# Fitting a minibinder to a methionine sulfoxide reductase

The surface this binder covers is made largely of loops, where aromatic rings sit among polar side chains and exposed backbone. It belongs to peptide-methionine (S)-S-oxide reductase from a diatom (Bacillariophyta). All structures here are computer models, and all binding effects are predicted from them rather than measured.

Target sequence: MGCTQSTTADQTVAQPPQIKHQQEENQQQQQEQARAMQEPPTASDANAGSTMSNHLALGAGCYWGTEKFVKKDFQKRFPKSILNAKVGFMSPYETPKYRNPTYEQVCRGDSDHVEVLYIELKDPEQHFEELLRFFFSFHDPTTLNRQGNDRGFQYASYIFFSDDRQKEIAQRVKSEMQELLDTKQIRTFHTKHVLTEVARMRKFTQAREDHQQYLAKNPFGYCNHRIRFKKWPAKKETEEKQQ

Starting binder, 68 residues in four helices: VTQEEEDNKFILEQYRDRINNYDFTAEELKKAKKSLKDRKFFKHVPAPLLKKIYKLLEKKLKKLEKKQ

The predicted pose of the binder on its target:
Amino acid sequence: MGCTQSTTADQTVAQPPQIKHQQEENQQQQQEQARAMQEPPTASDANAGSTMSNHLALGAGCYWGTEKFVKKDFQKRFPKSILNAKVGFMSPYETPKYRNPTYEQVCRGDSDHVEVLYIELKDPEQHFEELLRFFFSFHDPTTLNRQGNDRGFQYASYIFFSDDRQKEIAQRVKSEMQELLDTKQIRTFHTKHVLTEVARMRKFTQAREDHQQYLAKNPFGYCNHRIRFKKWPAKKETEEKQQ
Amino acid sequence: VTQEEEDNKFILEQYRDRINNYDFTAEELKKAKKSLKDRKFFKHVPAPLLKKIYKLLEKKLKKLEKKQ
């Protein structure tokens, strides 16, 4: 749907440029290299060690579905919790094949980039962990480099953290998800291994404007994301601590 | 039941739910039908599934056009 859908949605709405000029790409690479040097979050270097960074990125397959669920459905429970969110591309690698990939390059599957939603939270202390719990609920984190019919590295499940507190919370929530699968408290997936990677946020390459808010602009757009379970089951350890 | 079969069933149910629970205009339905005909976006989705979705949209559009 995401990378393989360049023509279906484009024929019914404003289309992104059909041809990517190599000359324009060279100029954009120089400008985007400057942005990349300024773009990396300062999560691990933040002097406000008690104050969590408000930036993260999430890969859950096609970013149109990730965007819809985070911007629309998460905010039904936590109104005004998202200050800004943009779809685009991020690599977990320090030296990816492309520094500023185009949508078409990512669609090939060999770009070293994941389709992501880049997110700015209003109150990360209140919403960061809740967003990660919601993230695990609306996609399949147990399939390697795949979400539904979308196959390739660009569709991998990723949490990109921007500081050490985010890292610790993400690793804990992933471990809790794994435990719920292992103990069969969540049984809605075919396999039981959580394959979501927890990685440091790196350069974000924003996708074209025509890709932003895609499912809002195209309500019949293809989306293979769904709520896989409604509630996180209560932890057994919480019951023991009530003594 | 395979993961692919479950995913395809979900997609069909998603479109059935959208068609039954949203008050779409004839123009919106025509736009949706056009977008489904583009096989490039749906190369990993079985053609029988796309045909079923298309027929759902066609049936709804015919109902709206009869009311006019």

The binder's first helix runs past target His190, Asn149 and the loop from Phe220 to Arg226, and several binder side chains gather around target Phe220. Each variant is made from, and compared with, the best design so far, called the parent. All mutations are in the binder.

## F41L

Problem: How would F41L change the modelled interaction with the target?

Solution: It likely wouldn't change it. In helix 3, binder Phe41 rests against target Thr4, whereas leucine finds no lasting partner. Binder His44 also leaves target Asn149, so neither contact seems essential. The parent stays.

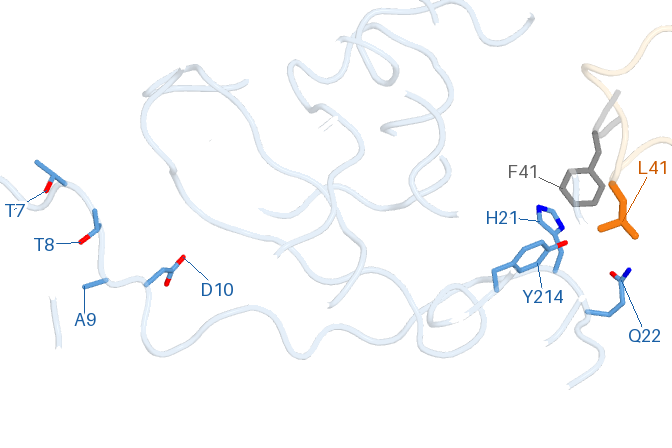
F41L near target Thr7 and Tyr214, with the old side chain gray, the new one orange and target residues blue. Only one of the repeated predictions is pictured each time, with dashes for its possible hydrogen bonds; only those that persist from model to model count as bonds in the text.

## E4I, E6N and F41K

Problem: What is the predicted binding consequence of E4I, E6N and F41K?

Solution: Decline. In the parent, binder Glu4 grazes target Asn149, Glu6 hydrogen-bonds to target His190, and Phe41 meets target Thr4. The variant cannot be placed reliably and is dropped. Removing two acids from helix 1 may hurt, but no mutation is isolated.

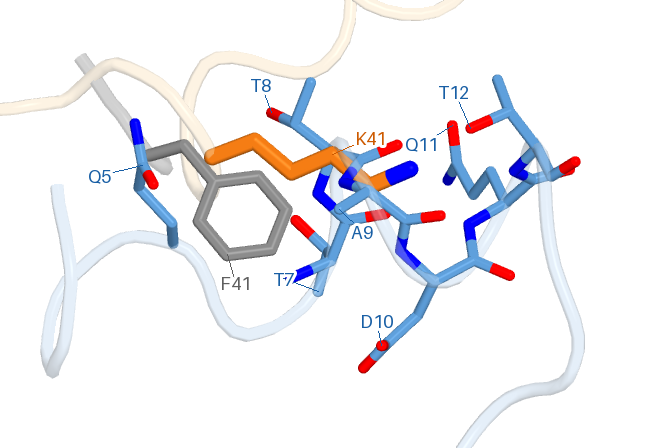
F41K near target Gln5 and Thr7, with the variant overlaid on the parent's pose.

## Y22K, S35Q and R39H

Problem: What affinity change is expected from Y22K, S35Q and R39H?

Solution: An increase. In helix 2, binder Gln35 makes a hydrogen bond to target Asn218 that the shorter serine lacks. Binder positions 22 and 39 have no stable contact before or after. The bond alone cannot be credited, since the mutations arrive together. All three carry forward.

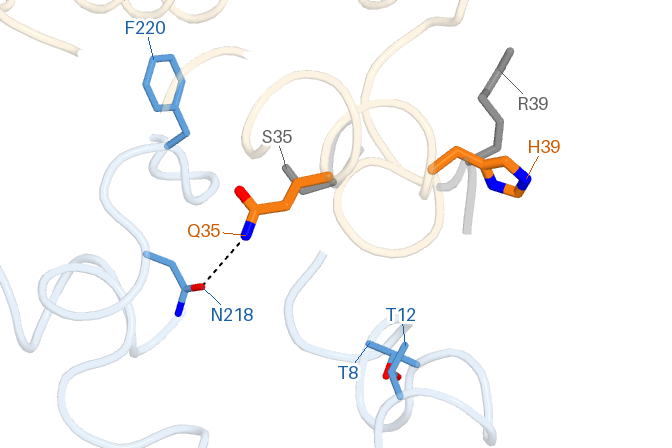
S35Q and R39H with target Thr8, Thr12, Asn218 and Phe220.

## Y15P, H39Y and V45H

Problem: Is the predicted effect of Y15P, H39Y and V45H on affinity positive, negative or null?

Solution: Negative. Binder Pro15 still touches target Phe220 but loses tyrosine's hydrogen bond to that residue's backbone, and proline may distort helix 1. Binder positions 42 and 45 both lose target Tyr222, while position 39 stays unengaged. Several causes are plausible, and the parent stands.

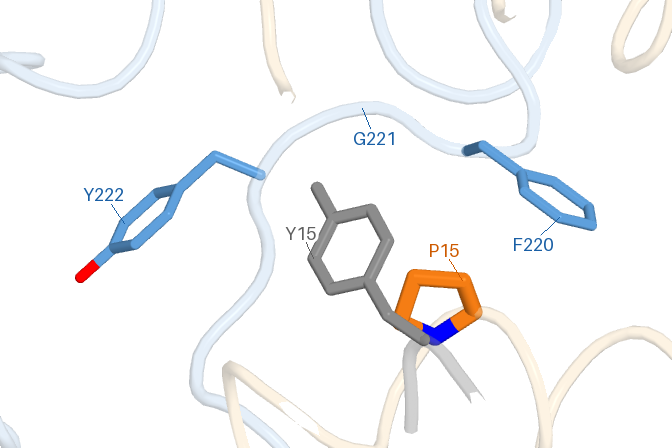
Y15P beside target Phe220, Gly221 and Tyr222.

## K40M

Problem: Suppose K40M is introduced. What happens to predicted binding?

Solution: It stays about level. Binder Lys40, in helix 3, hydrogen-bonds through its backbone to target Thr4 and Gln5, which methionine only brushes. A new bond from binder Arg18 to the backbone of target Pro219 may compensate. Lysine is retained.

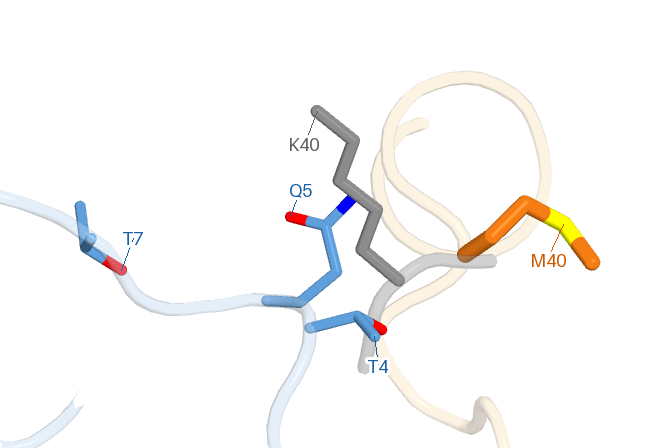
K40M with target Thr4, Gln5 and Thr7.

## Q35S

Problem: How would Q35S change the modelled interaction?

Solution: Hardly at all. Restoring serine removes the hydrogen bond to target Asn218, so that bond probably does not account for the earlier gain, which the contacts leave unexplained. The parent keeps Gln35.

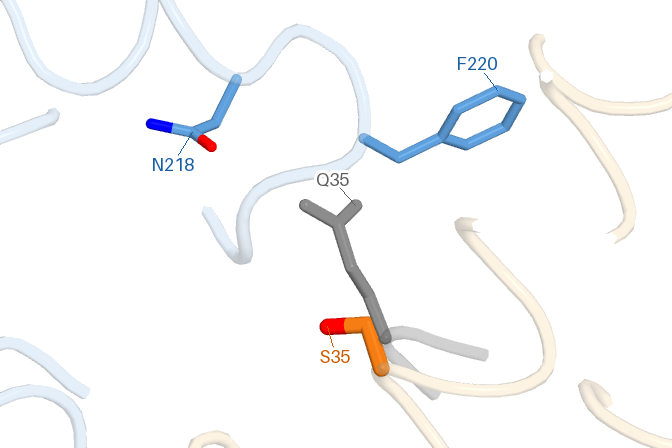
Q35S near target Asn218 and Phe220.

## Y15M

Problem: What verdict describes the predicted binding consequence of Y15M?

Solution: Decline. Binder Tyr15 lies against target Phe220 and hydrogen-bonds to its backbone. Methionine has neither ring nor hydroxyl and meets target Tyr222 instead, while binder Arg18 also loses its packing against target Phe220. Together with the proline variant, this suggests the site favors tyrosine's combination of packing and bonding. Tyrosine stays.

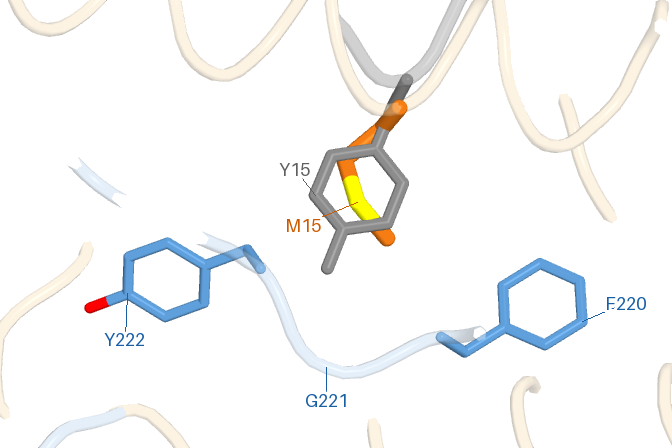
Y15M beside target Phe220, Gly221 and Tyr222.

## V1N

Problem: What is the expected affinity change for V1N?

Solution: None to speak of. At the binder's tip, Val1 only skims target His190, so asparagine gives up little by having no regular contact. Binder Lys43 also leaves target Thr4 without evident cost. The parent is unchanged.

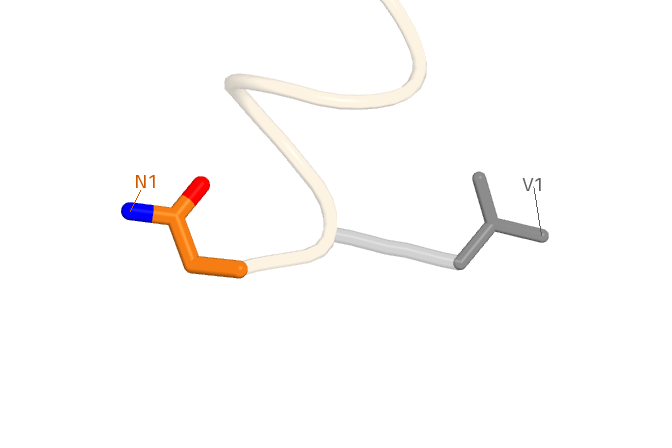
V1N with the parent overlaid on the new pose and no target residue close enough to draw.

## D7N, I19L and K40Y

Problem: Is the computed effect of D7N, I19L and K40Y on affinity positive, negative or null?

Solution: Negative. In this parent, binder Asp7 forms a salt bridge with target Arg146; neutral asparagine hydrogen-bonds to target Arg226 instead. Binder Leu19 keeps contact with target Phe220, and Tyr40 shifts to target Tyr103 and Glu104. Helix 1 also loses packing against target His190 and Asn224. The missing charge is a plausible but unproven cause, and the variant is dropped.

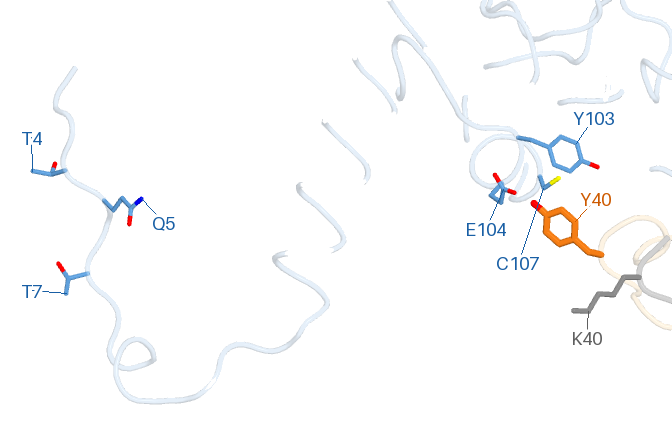
K40Y with target Thr4, Gln5, Tyr103 and Glu104.

## D7L

Problem: If D7L is introduced, what happens to predicted binding?

Solution: It falls sharply. Binder Asp7 pairs with target Arg146 and sits against target Gly148, whereas the leucine variant has no dependable bound arrangement. A greasy side chain probably suits this polar, arginine-flanked spot poorly. Aspartate stays.

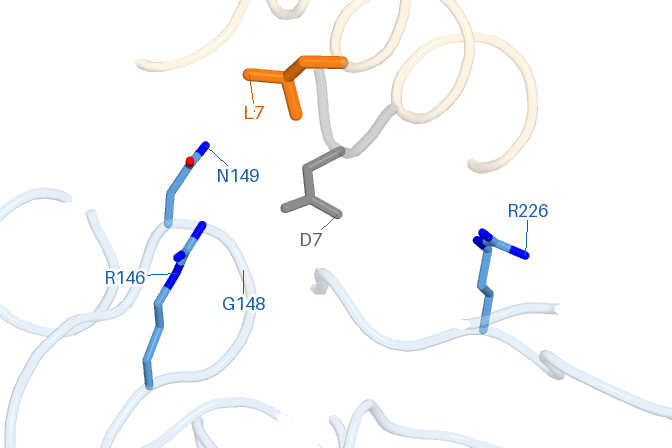
D7L among target Arg146, Gly148, Asn149 and Arg226.

## F42Q

Problem: How would F42Q change the modelled interaction?

Solution: It would strengthen it. Binder Phe42 leans on target Tyr222, while glutamine holds no lasting contact. Binder Phe41 and His44 now meet that tyrosine, and binder Lys40 reaches target Tyr103, so removing the ring may let helix 3 settle better. The gain comes despite losses that include the salt bridge from binder Asp7 to target Arg146. This variant becomes the parent.

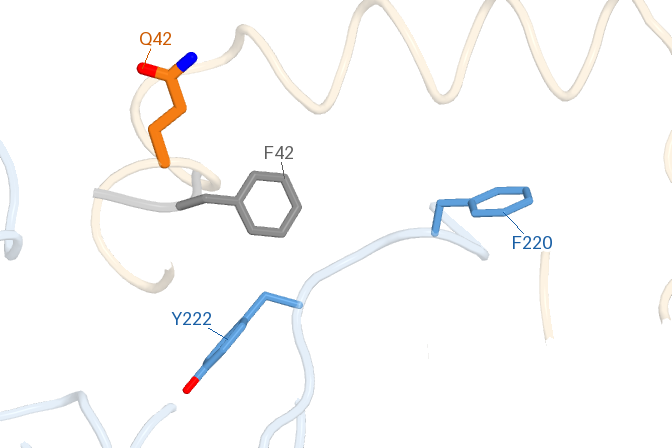
F42Q near target Phe220 and Tyr222.

## A32G

Problem: What is the predicted binding consequence of A32G?

Solution: None. The methyl group of binder Ala32, in helix 2, meets target Phe220, which glycine scarcely reaches. Other binder residues around that ring may make the methyl dispensable. The parent stays.

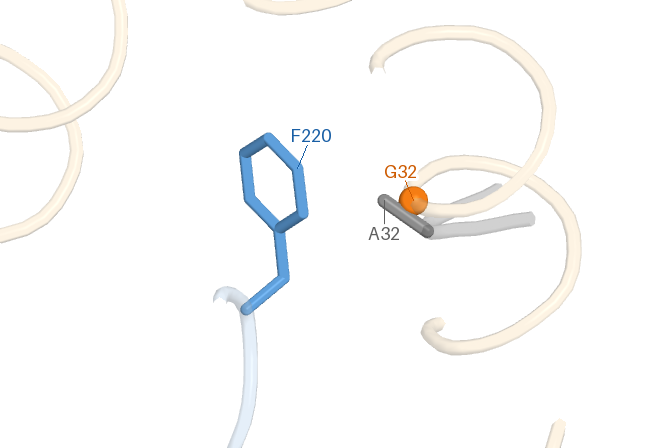
A32G beside target Phe220.

## V1S

Problem: What affinity change is expected from V1S?

Solution: Essentially none. Serine gives up valine's faint contact with target His190, and binder Phe24 leaves target Pro219. As with asparagine, the binder's first side chain seems to matter little. Valine remains.

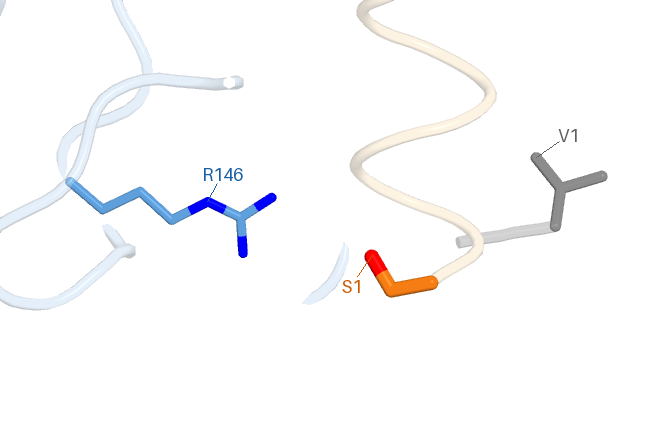
V1S near target Arg146, with the parent overlaid on the new pose.

## Q3I

Problem: Is the predicted effect of Q3I on affinity positive, negative or null?

Solution: Positive. Binder Gln3 touches only target His190, whereas isoleucine also fits against target Arg146 and Gly148. Binder Glu4 gains salt bridges to target Arg146 and Arg151, and binder Asp7 bonds to the backbone of target Asn149. The branched hydrophobic side chain may seat helix 1 so that its acids find their partners. Q3I carries forward.

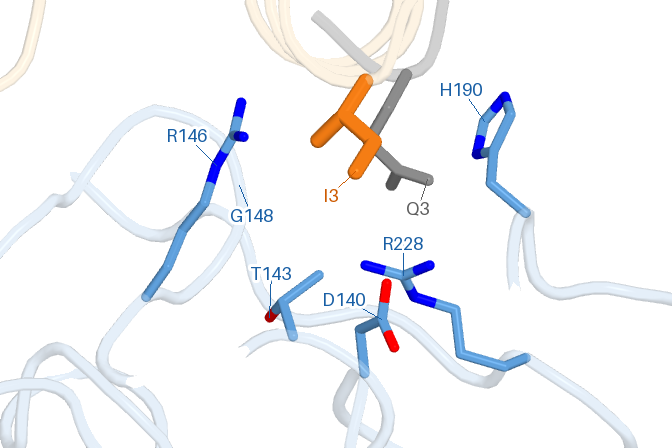
Q3I among target Arg146, Gly148 and His190.

## V1M, K34R and H44N

Problem: Suppose V1M, K34R and H44N are introduced. What happens to predicted binding?

Solution: It decreases. Binder position 1 keeps its backbone bond to target His190, and position 34 stays unengaged. Binder His44 nestles among target Cys62, Asp150, Tyr155 and Tyr222. Asparagine keeps the hydrogen bond to target Asp150 and makes some new contacts, but loses much of that packing. Binder Lys40 also loses a salt bridge to target Asp210. The missing ring is a likely cause, though not tested alone. The parent stands.

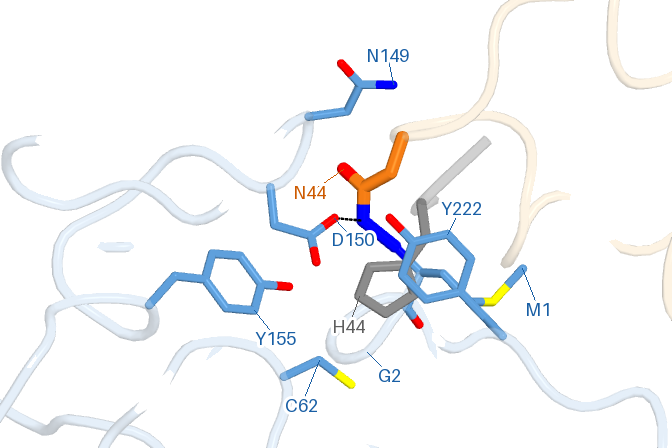
H44N among target Cys62, Asn149, Asp150, Tyr155 and Tyr222.

## I19V, K31Q and K34R

Problem: How would I19V, K31Q and K34R change the modelled interaction?

Solution: They likely wouldn't change it. Before and after, binder position 19 only grazes target Phe220, position 31 skims target Lys217 and Asn218, and position 34 has no lasting partner. Contacts gained elsewhere bring no clear benefit, and the parent is kept.

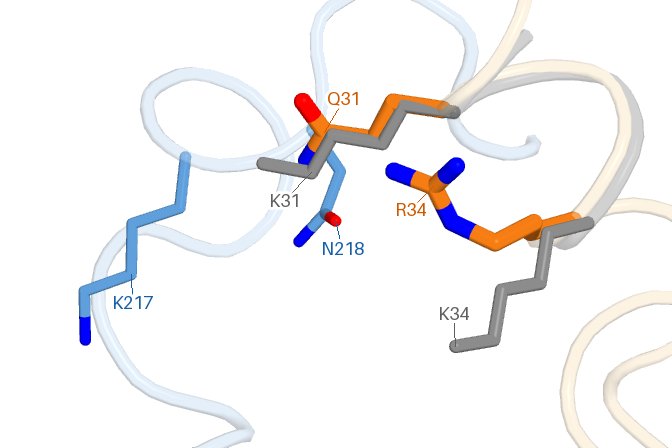
K31Q and K34R near target Lys217 and Asn218.

## What the target wants from a binder

The best design carries Q3I, Y22K, S35Q, R39H and F42Q. It is predicted to bind far better than the start, with a confidently modelled interface.

Final binder: VTIEEEDNKFILEQYRDRINNKDFTAEELKKAKKQLKDHKFQKHVPAPLLKKIYKLLEKKLKKLEKKQ

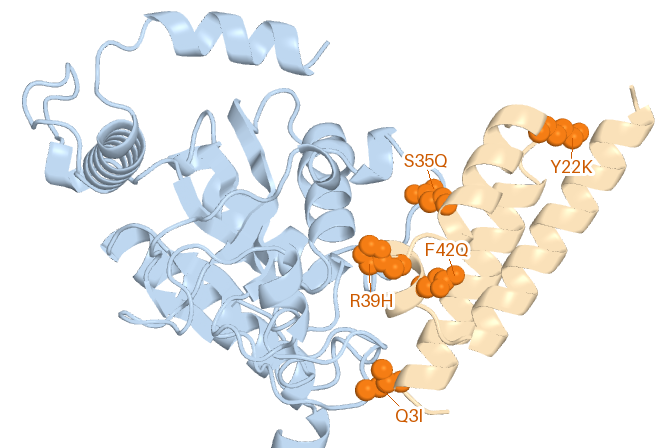
The final complex, with the target pale blue, the binder pale orange and side chains that differ from the start as orange spheres.

The predictions favor a first helix with a branched hydrophobic residue at position 3, against target Arg146, Gly148 and His190, and acids at positions 4 and 7 facing the target's arginines. Farther along, binder Phe10 and Ile11 supply nonpolar packing around target Asn224, while binder Tyr15 and Arg18 cover target Phe220 and bond to that loop's backbone.

In helix 3, they favor glutamine over phenylalanine at position 42, with binder Phe41 on target Tyr222, binder Lys40 paired with target Asp210, and probably a histidine ring at position 44 beside target Asp150 and Tyr155.

Binder positions 1, 32 and 35 tolerate the single mutations tried. The predictions argue against leucine at position 7 and methionine at position 15 and, less directly, against neutralizing the early acids of helix 1, putting proline within it or shrinking binder His44.